The target is a STAS domain-containing protein from Chloroflexota: MEIKVSTQNGRVPITILHVDGNLDSNTAVPFQKKAEELIKGGARYILIDLAHSSFVTSRGLGAIHQIFKELNAIHPDATLNEEDIRKGIFAGTYTSPYLKVANLSEESKLVFKTTGFDLYIESYDDTKEAIAAF

The starting design is an 89-residue minibinder: GMDYRVIGKLEDPADRDRVASVLERYYPDPKFEGDSYIMYDKNATENEALNKLREVKAVIKRELPGVKVYAANLPADPEEVYNIIFGGN

Structure prediction before any mutation:
Amino acid sequence: MEIKVSTQNGRVPITILHVDGNLDSNTAVPFQKKAEELIKGGARYILIDLAHSSFVTSRGLGAIHQIFKELNAIHPDATLNEEDIRKGIFAGTYTSPYLKVANLSEESKLVFKTTGFDLYIESYDDTKEAIAAF
Amino acid sequence: GMDYRVIGKLEDPADRDRVASVLERYYPDPKFEGDSYIMYDKNATENEALNKLREVKAVIKRELPGVKVYAANLPADPEEVYNIIFGGN
Repeated sequence: MEIKVSTQNGRVPITILHVDGNLDSNTAVPFQKKAEELIKGGARYILIDLAHSSFVTSRGLGAIHQIFKELNAIHPDATLNEEDIRKGIFAGTYTSPYLKVANLSEESKLVFKTTGFDLYIESYDDTKEAIAAF
Repeated sequence: GMDYRVIGKLEDPADRDRVASVLERYYPDPKFEGDSYIMYDKNATENEALNKLREVKAVIKRELPGVKVYAANLPADPEEVYNIIFGGN
């Protein structure tokens, strides 16, 4: 698995993680550590580009969830606690403003849907749409 | 190991019976509902479950050219899935 990093300016500066390879039990920890390094270095809005990733396992989703938690913790305008976020997710009134995904494979869409990940992490069919949605 | 499930989708529901014929060679009792299907691997590792699915997809490609299926693995126990994804507090 390789990760290339780029930046794009939309309404905010967006850090794009271009993942080449699958997110599974072997790659989840290195992937999470890379994102944490970027956040420590100042990244605040992250797009995960999965165009070159055939699938994501539950371990891969766990890594993405940890990145979601870290972005919420670092943002000074994040006023909702974990319980209020859960309530908003189930009510359909909350999705992450700081973390989005693009270019999911059909298999990864199945995993997102089945696990409920699609309820709070917005996904887009291309990178341009995802950037515009921040 | 643990139990895994395959969650799957047919591109064309008309291919159901032909796809089921292949799946039944590798998985006990595949269940179809509409364009979706599910079956289980008992007592496997993640790699074993993924390798078996890769082999089955190759068989479908070889024996049923032009038939498209989508399939992914998750642990079979929804509580285990939840703990893996969200339980790292």

The site on the target includes loop residues Asp24, Ser25, Asn26, Phe55 and Thr57, a helical stretch from Ser58 to His65, and a helical face from Glu106 to Tyr120. The binder meets it with strands 1 and 4 and helices 2 and 3. All structures and outcomes here are computed, not measured. Each candidate mutates the baseline, the best binder so far, and is compared with it.

The first candidate is A72D+N89S. The binder's Ala72 rests against the target's Glu107, while Asn89 grazes the target's Lys69. With these mutations, predicted affinity falls sharply. No reliable pose emerges, possibly because Asp72 would put one negative charge beside another.

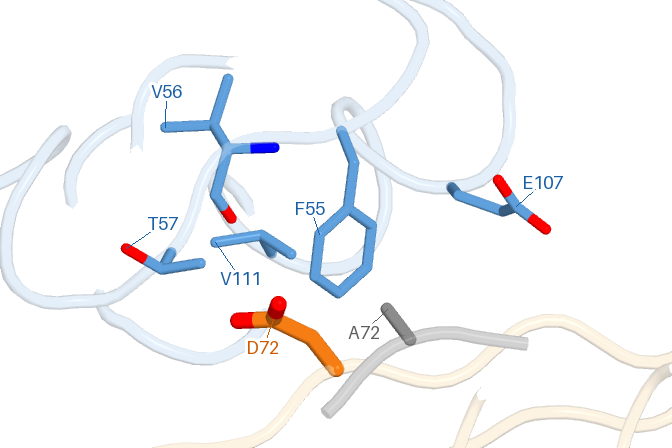
A72D near the target's Glu107 and Val111, with the old side chain gray, the new one orange and target residues blue. The close-ups each come from a single predicted structure, whose polar contacts are dashed; only those that persist from model to model count as bonds in the text.

Next comes Y37F+A71G. Tyr37 has no lasting contact with the target, and Ala71 only brushes its Glu107 and Leu110. For this variant, the interface is predicted to bind better. The contacts are essentially unchanged and don't explain the gain. Both mutations enter the baseline.

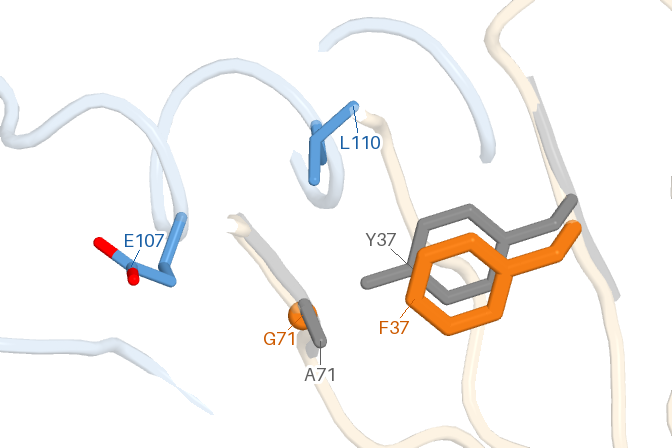
A71G and Y37F, with the target's Glu107 and Leu110.

In I7E+E46S+I85P, Ile7 starts out against the target's Leu110 and Thr114, Glu46 hydrogen-bonds to its Ser25 and Thr57, and Ile85 nestles among its Ser58, Leu61, Thr115 and Phe117. Following these mutations, the target is expected to be bound far worse, with no trustworthy pose. A charge against leucine and a proline in helix 3 are both plausible causes.

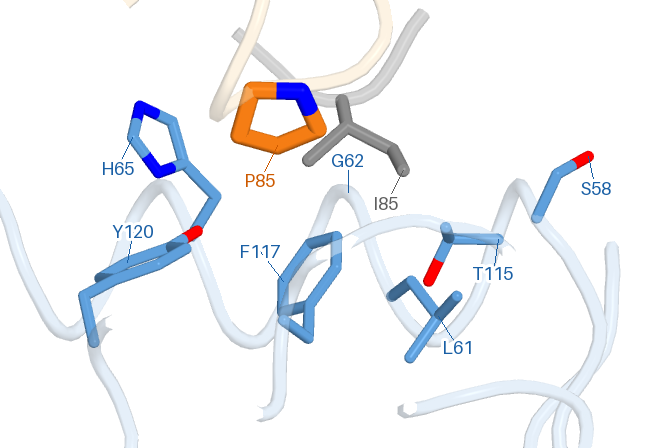
I85P among the target's Leu61, Thr115 and Phe117.

R54I+R62E+G71A replaces two helix 2 arginines that make no steady target contact and restores alanine at the edge of the interface. Predicted affinity rises. Ile54 now packs against the target's Phe55, as does the binder's Lys57. Covering that aromatic ring with nonpolar carbon may be what helps, though the mutations aren't tested separately. All three join the baseline.

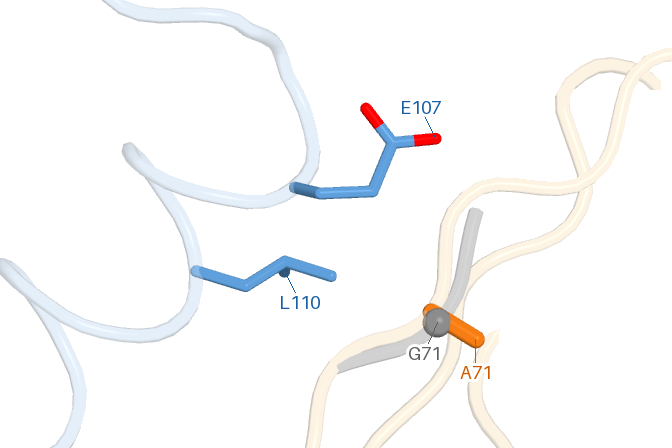
G71A beside the target's Glu107 and Leu110.

I54T+F86L alters that Phe55 contact along with the binder's Phe86, which lies against the target's His65, Phe117 and Tyr120. The modelled interface binds much worse. Thr54 loses Phe55, and Leu86 keeps only His65. Both smaller side chains probably leave aromatic surface uncovered.

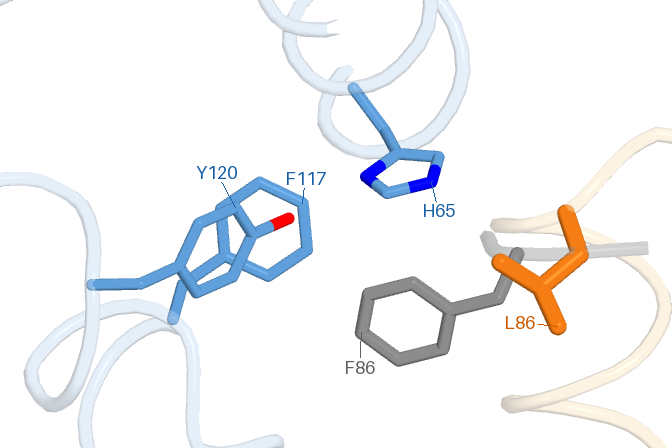
F86L with the target's His65, Phe117 and Tyr120.

I54T appears again in I54T+V69F+I84V. Val69 skims the target's Glu107, and Ile84 leans on its Ser58 and Arg59. The target is predicted to be bound far worse than by the baseline. Phe69 and Val84 keep the old contacts, but Thr54 and the binder's Lys57 both leave the target's Phe55, making I54T the leading suspect.

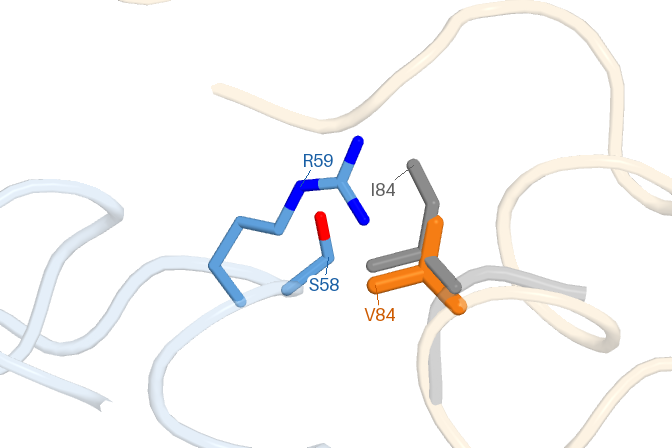
I84V beside the target's Ser58 and Arg59.

A72R+L74Y+G88W enlarges three residues: Ala72 by the target's Glu107, Leu74 on its Thr114 and Thr115, and Gly88 near its Gln66 and Lys69. Computed affinity drops steeply, and the binder finds no convincing pose. Arginine could in principle pair with Glu107, but strand 4 may lie too close to the target for such bulk.

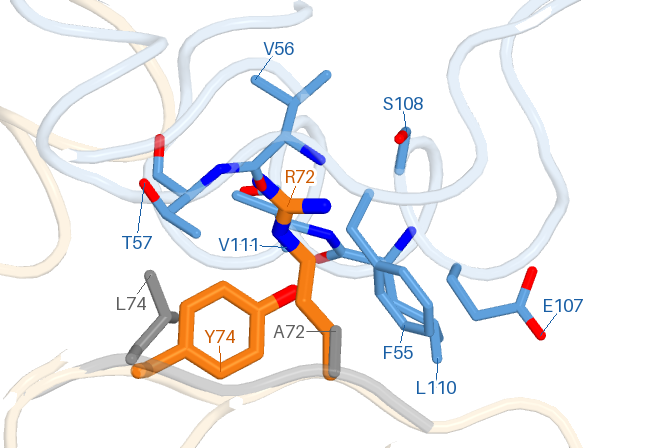
L74Y and A72R overlaid on the baseline's pose, with the target's Phe55, Glu107 and Val111.

R5L+A71H changes two fringe residues, Arg5 near the target's Thr114 and Ala71 near its Phe55, Glu107 and Leu110. The interface is expected to bind much worse. The pose is uncertain, perhaps because a histidine ring cannot fit where alanine and glycine do.

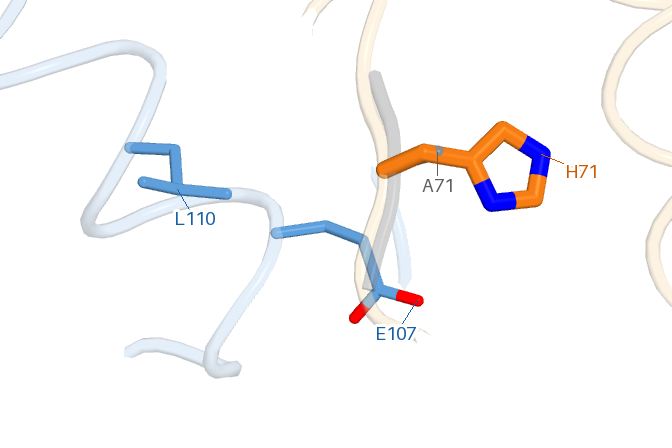
A71H beside the target's Glu107 and Leu110.

In N73W+P75N+G88K, the original residues touch the target only lightly: Asn73 at Val111, Pro75 at Ser58, and Gly88 at Gln66 and Lys69. The target is predicted to be bound far worse. With no dependable pose, the cause is unclear, although Lys88 might be repelled by the target's Lys69.

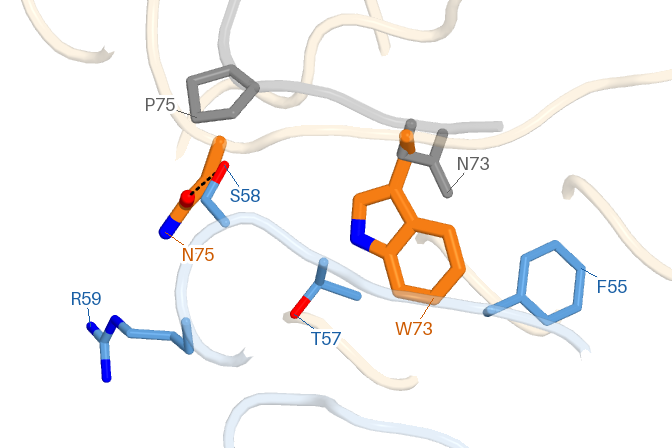
N73W and P75N near the target's Phe55, Thr57 and Ser58.

E46L+L74I changes Glu46, the hydrogen-bond partner of the target's Ser25 and Thr57, and Leu74, which covers its Thr114 and Thr115. Predicted affinity falls a long way. Leu46 hardly reaches Ser25, and Ile74 trades Thr115 for Val111. The binder's Asn47 also loses its bond to the target's Asn26, and Ile54 and Lys57 come off the target's Phe55, suggesting that helix 2 sits differently.

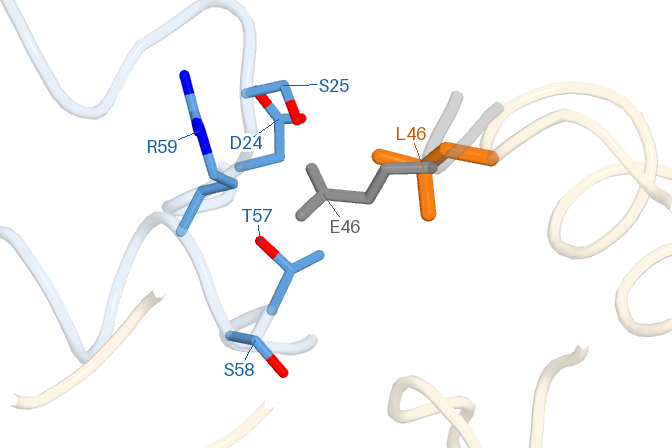
E46L with the target's Asp24, Ser25 and Thr57.

G8M+Y70R replaces Gly8, just touching the target's Leu110, and Tyr70, which lies over its Glu106 and Glu107. This interface binds much worse in the prediction. Arg70 forms a salt bridge with Glu106 but leaves Glu107, Met8 makes no steady contact, and the binder's Ile7 loses Leu110 and Thr114. An exposed charge pair probably cannot repay the lost packing.

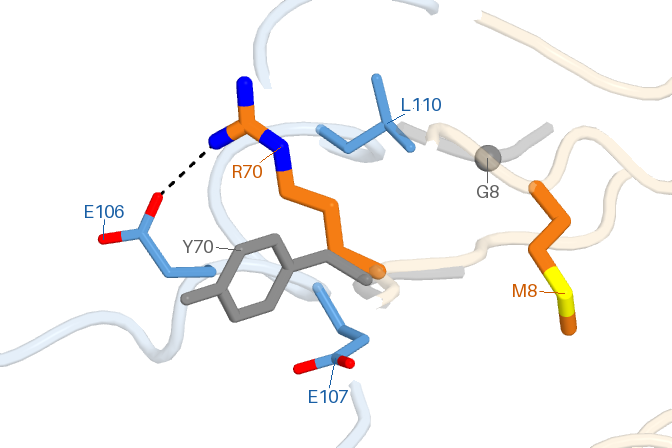
Y70R and G8M with the target's Glu106, Glu107 and Leu110.

In R5K+K57W+L74V, Arg5 grazes the target's Thr114, Lys57 touches its Phe55 and forms a salt bridge with its Glu107, and Leu74 sits on the threonine pair. The target is expected to be bound worse. Trp57 offers Glu107 only a hydrogen bond, Val74 makes glancing contacts, and Lys5 has no steady one. Lost charge pairing and shorter reach could both contribute.

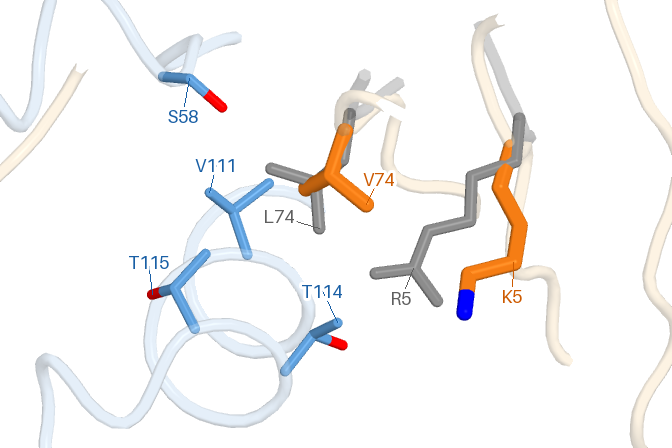
L74V and R5K with the target's Val111, Thr114 and Thr115.

E55K+A71P reverses the charge of the binder's Glu55, which has no steady target contact, and changes Ala71 at the rim. Modelled affinity falls sharply. Neither new residue engages the target, the pose shifts, and the binder's Ile7 and Lys57 lose Leu110 and Phe55, respectively. Proline lacks a backbone NH and may distort strand 4.

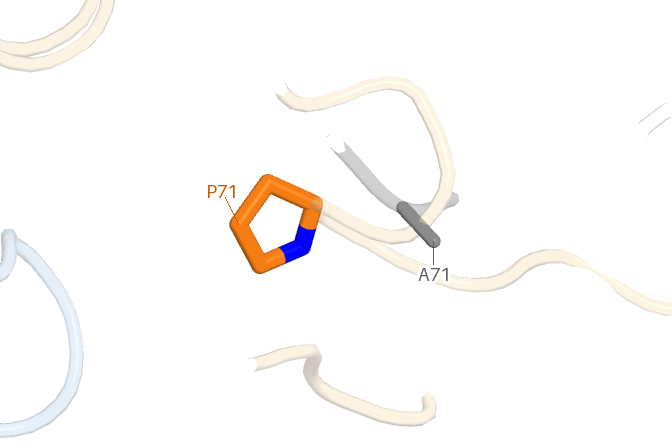
A71P, with the old binder overlaid on the variant's pose and no target residue near enough to draw.

D77F+I85L changes Asp77, a loop residue without lasting target contact, and Ile85, set among the target's Ser58, Leu61, Thr115 and Phe117. The interface is predicted to bind far worse. Phe77 finds no partner. Leu85 gains a backbone hydrogen bond to His65 but gives up Ser58 and Thr115, and the binder's Phe86 loses Tyr120. Shape seems to matter here as well as hydrophobicity.

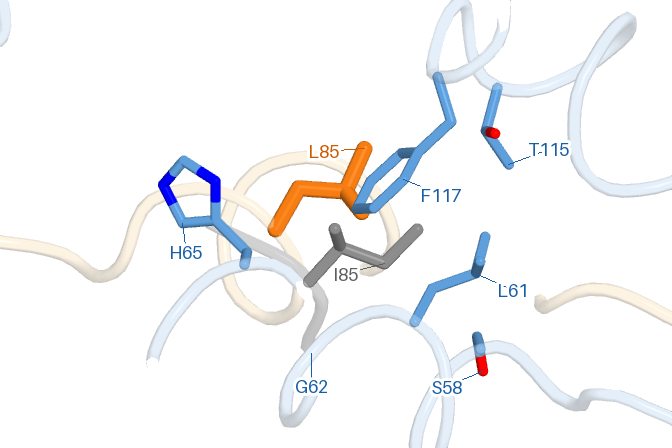
I85L among the target's Ser58, Leu61, His65, Thr115 and Phe117.

I7M+E46A revisits Ile7, on the target's Leu110 and Thr114, and Glu46, bonded to its Ser25 and Thr57. The target is expected to be bound about as well as by the baseline, which stays in place. Met7 keeps Thr114, Ala46 merely brushes Ser25, and the binder's Leu74 gains Ser58. Glu46's hydrogen bonds thus look dispensable, perhaps because losing them also removes repulsion from the target's nearby Asp24.

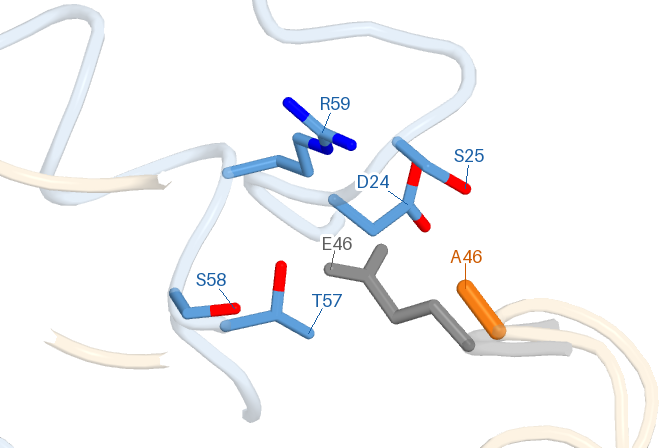
E46A with the target's Asp24, Ser25 and Thr57.

I7W+L74N+P75H changes Ile7 and Leu74, which both press on the target's Thr114, and Pro75, near its Ser58. Predicted affinity drops greatly. Trp7 holds only Thr114, His75 stays peripheral, and Asn74 leaves the threonines to hydrogen-bond with Ser58. The binder's Tyr70 and Ala72 also lose Glu107, so strand 4 probably fits less snugly.

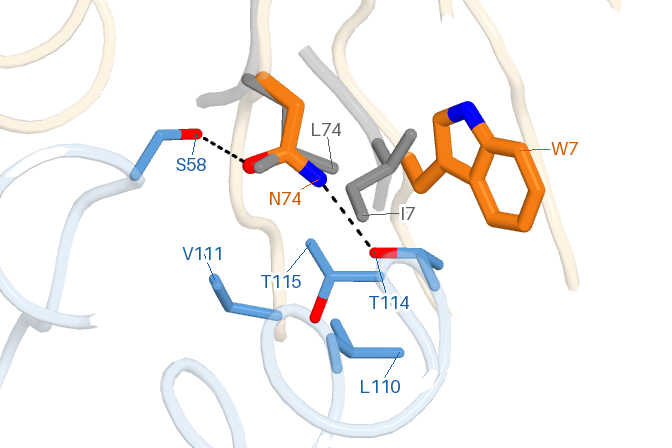
L74N and I7W with the target's Ser58, Leu110, Thr114 and Thr115.

I54M+Y70K+I85T alters Ile54 on the target's Phe55, Tyr70 over its two glutamates, and Ile85 by its Leu61 and Phe117. The computed interface binds much worse. Met54 keeps Phe55. Lys70, like arginine, pairs with Glu106 but abandons Glu107, while Thr85, like leucine, loses Ser58 and Thr115. Either recurring loss could be responsible.

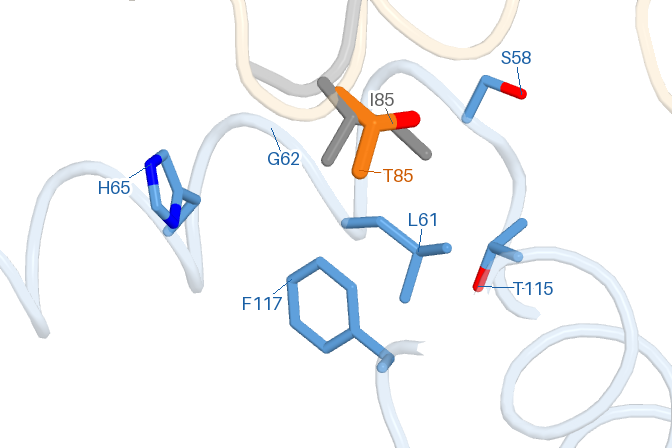
I85T among the target's Ser58, Leu61, Thr115 and Phe117.

N73F+I84Q replaces Asn73, which skims the target's Val111, and Ile84, which rests on its Ser58 and Arg59. The target is predicted to be bound better. Phe73 packs against its Thr57, and Gln84 keeps the old contacts while hydrogen-bonding to Ser58, a good match for that polar spot. Either gain may offset the binder's Phe86 leaving Phe117 and Glu46 leaving Arg59. Both mutations enter the baseline.

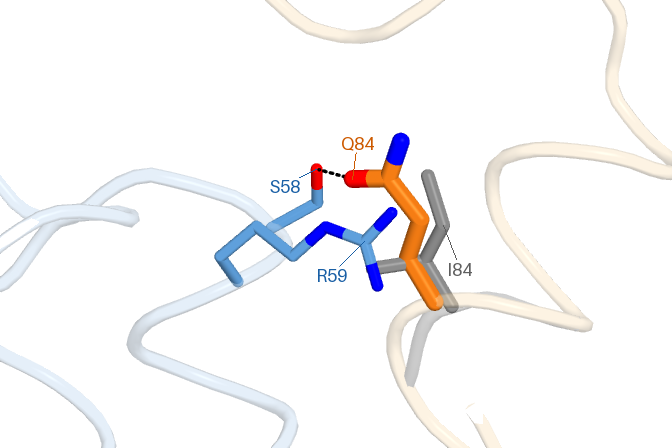
I84Q beside the target's Ser58 and Arg59.

E46D+L53F shortens Glu46, which reaches the target's Asp24, Ser25 and Thr57, and enlarges Leu53, which lies on its Phe55. Predicted affinity falls. Asp46 keeps only a bond to Ser25, and Phe53 stays on Phe55. The binder's Asn47 loses Asn26 and Leu74 loses Thr115. Since Ala46 was tolerated, these wider changes may matter more than the shortening itself.

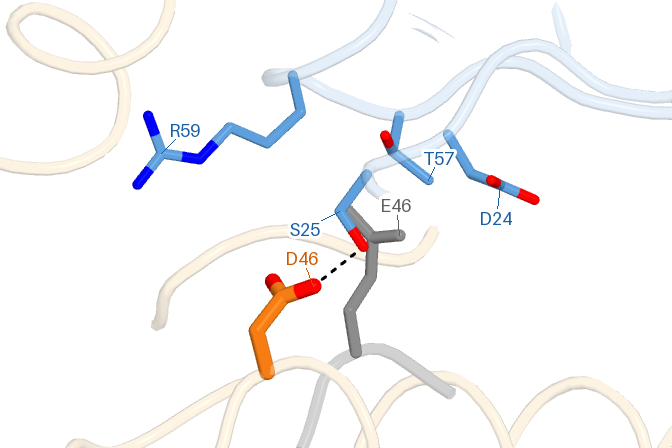
E46D with the target's Asp24, Ser25 and Thr57.

The best design overall carries Y37F+R54I+R62E+N73F+I84Q. It has a confidently modelled interface and is predicted to bind far better than the start: GMDYRVIGKLEDPADRDRVASVLERYYPDPKFEGDSFIMYDKNATENEALNKLIEVKAVIKEELPGVKVYAAFLPADPEEVYNQIFGGN

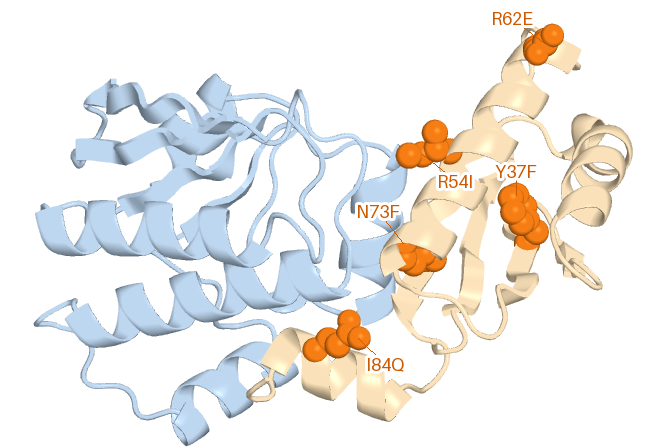
The final complex, with the target pale blue, the binder pale orange and side chains that differ from the start as orange spheres.

Since mutations always come in groups, the lessons for single positions are inferences. The predictions favor a binder that surrounds the target's Phe55 with nonpolar side chains at positions 50, 53 and 54, with Lys57 alongside reaching Glu107. On strand 4, they favor tyrosine at 70 over the target's glutamates, small residues at 71 and 72, phenylalanine at 73 against Thr57, and leucine at 74 on Thr114 and Thr115, supported by a nonpolar residue at 7. On helix 3, they favor glutamine at 84 for the target's Ser58, isoleucine at 85 by Leu61 and Phe117, and phenylalanine at 86 against His65 and Tyr120.

The binder's Glu46 bonds to the target's loops but appears less essential than its contacts suggest. The predictions argue against charge or bulk at 72, proline at 71 or 85, threonine at 54, and trading close packing at 70 or 74 for a salt bridge or hydrogen bond.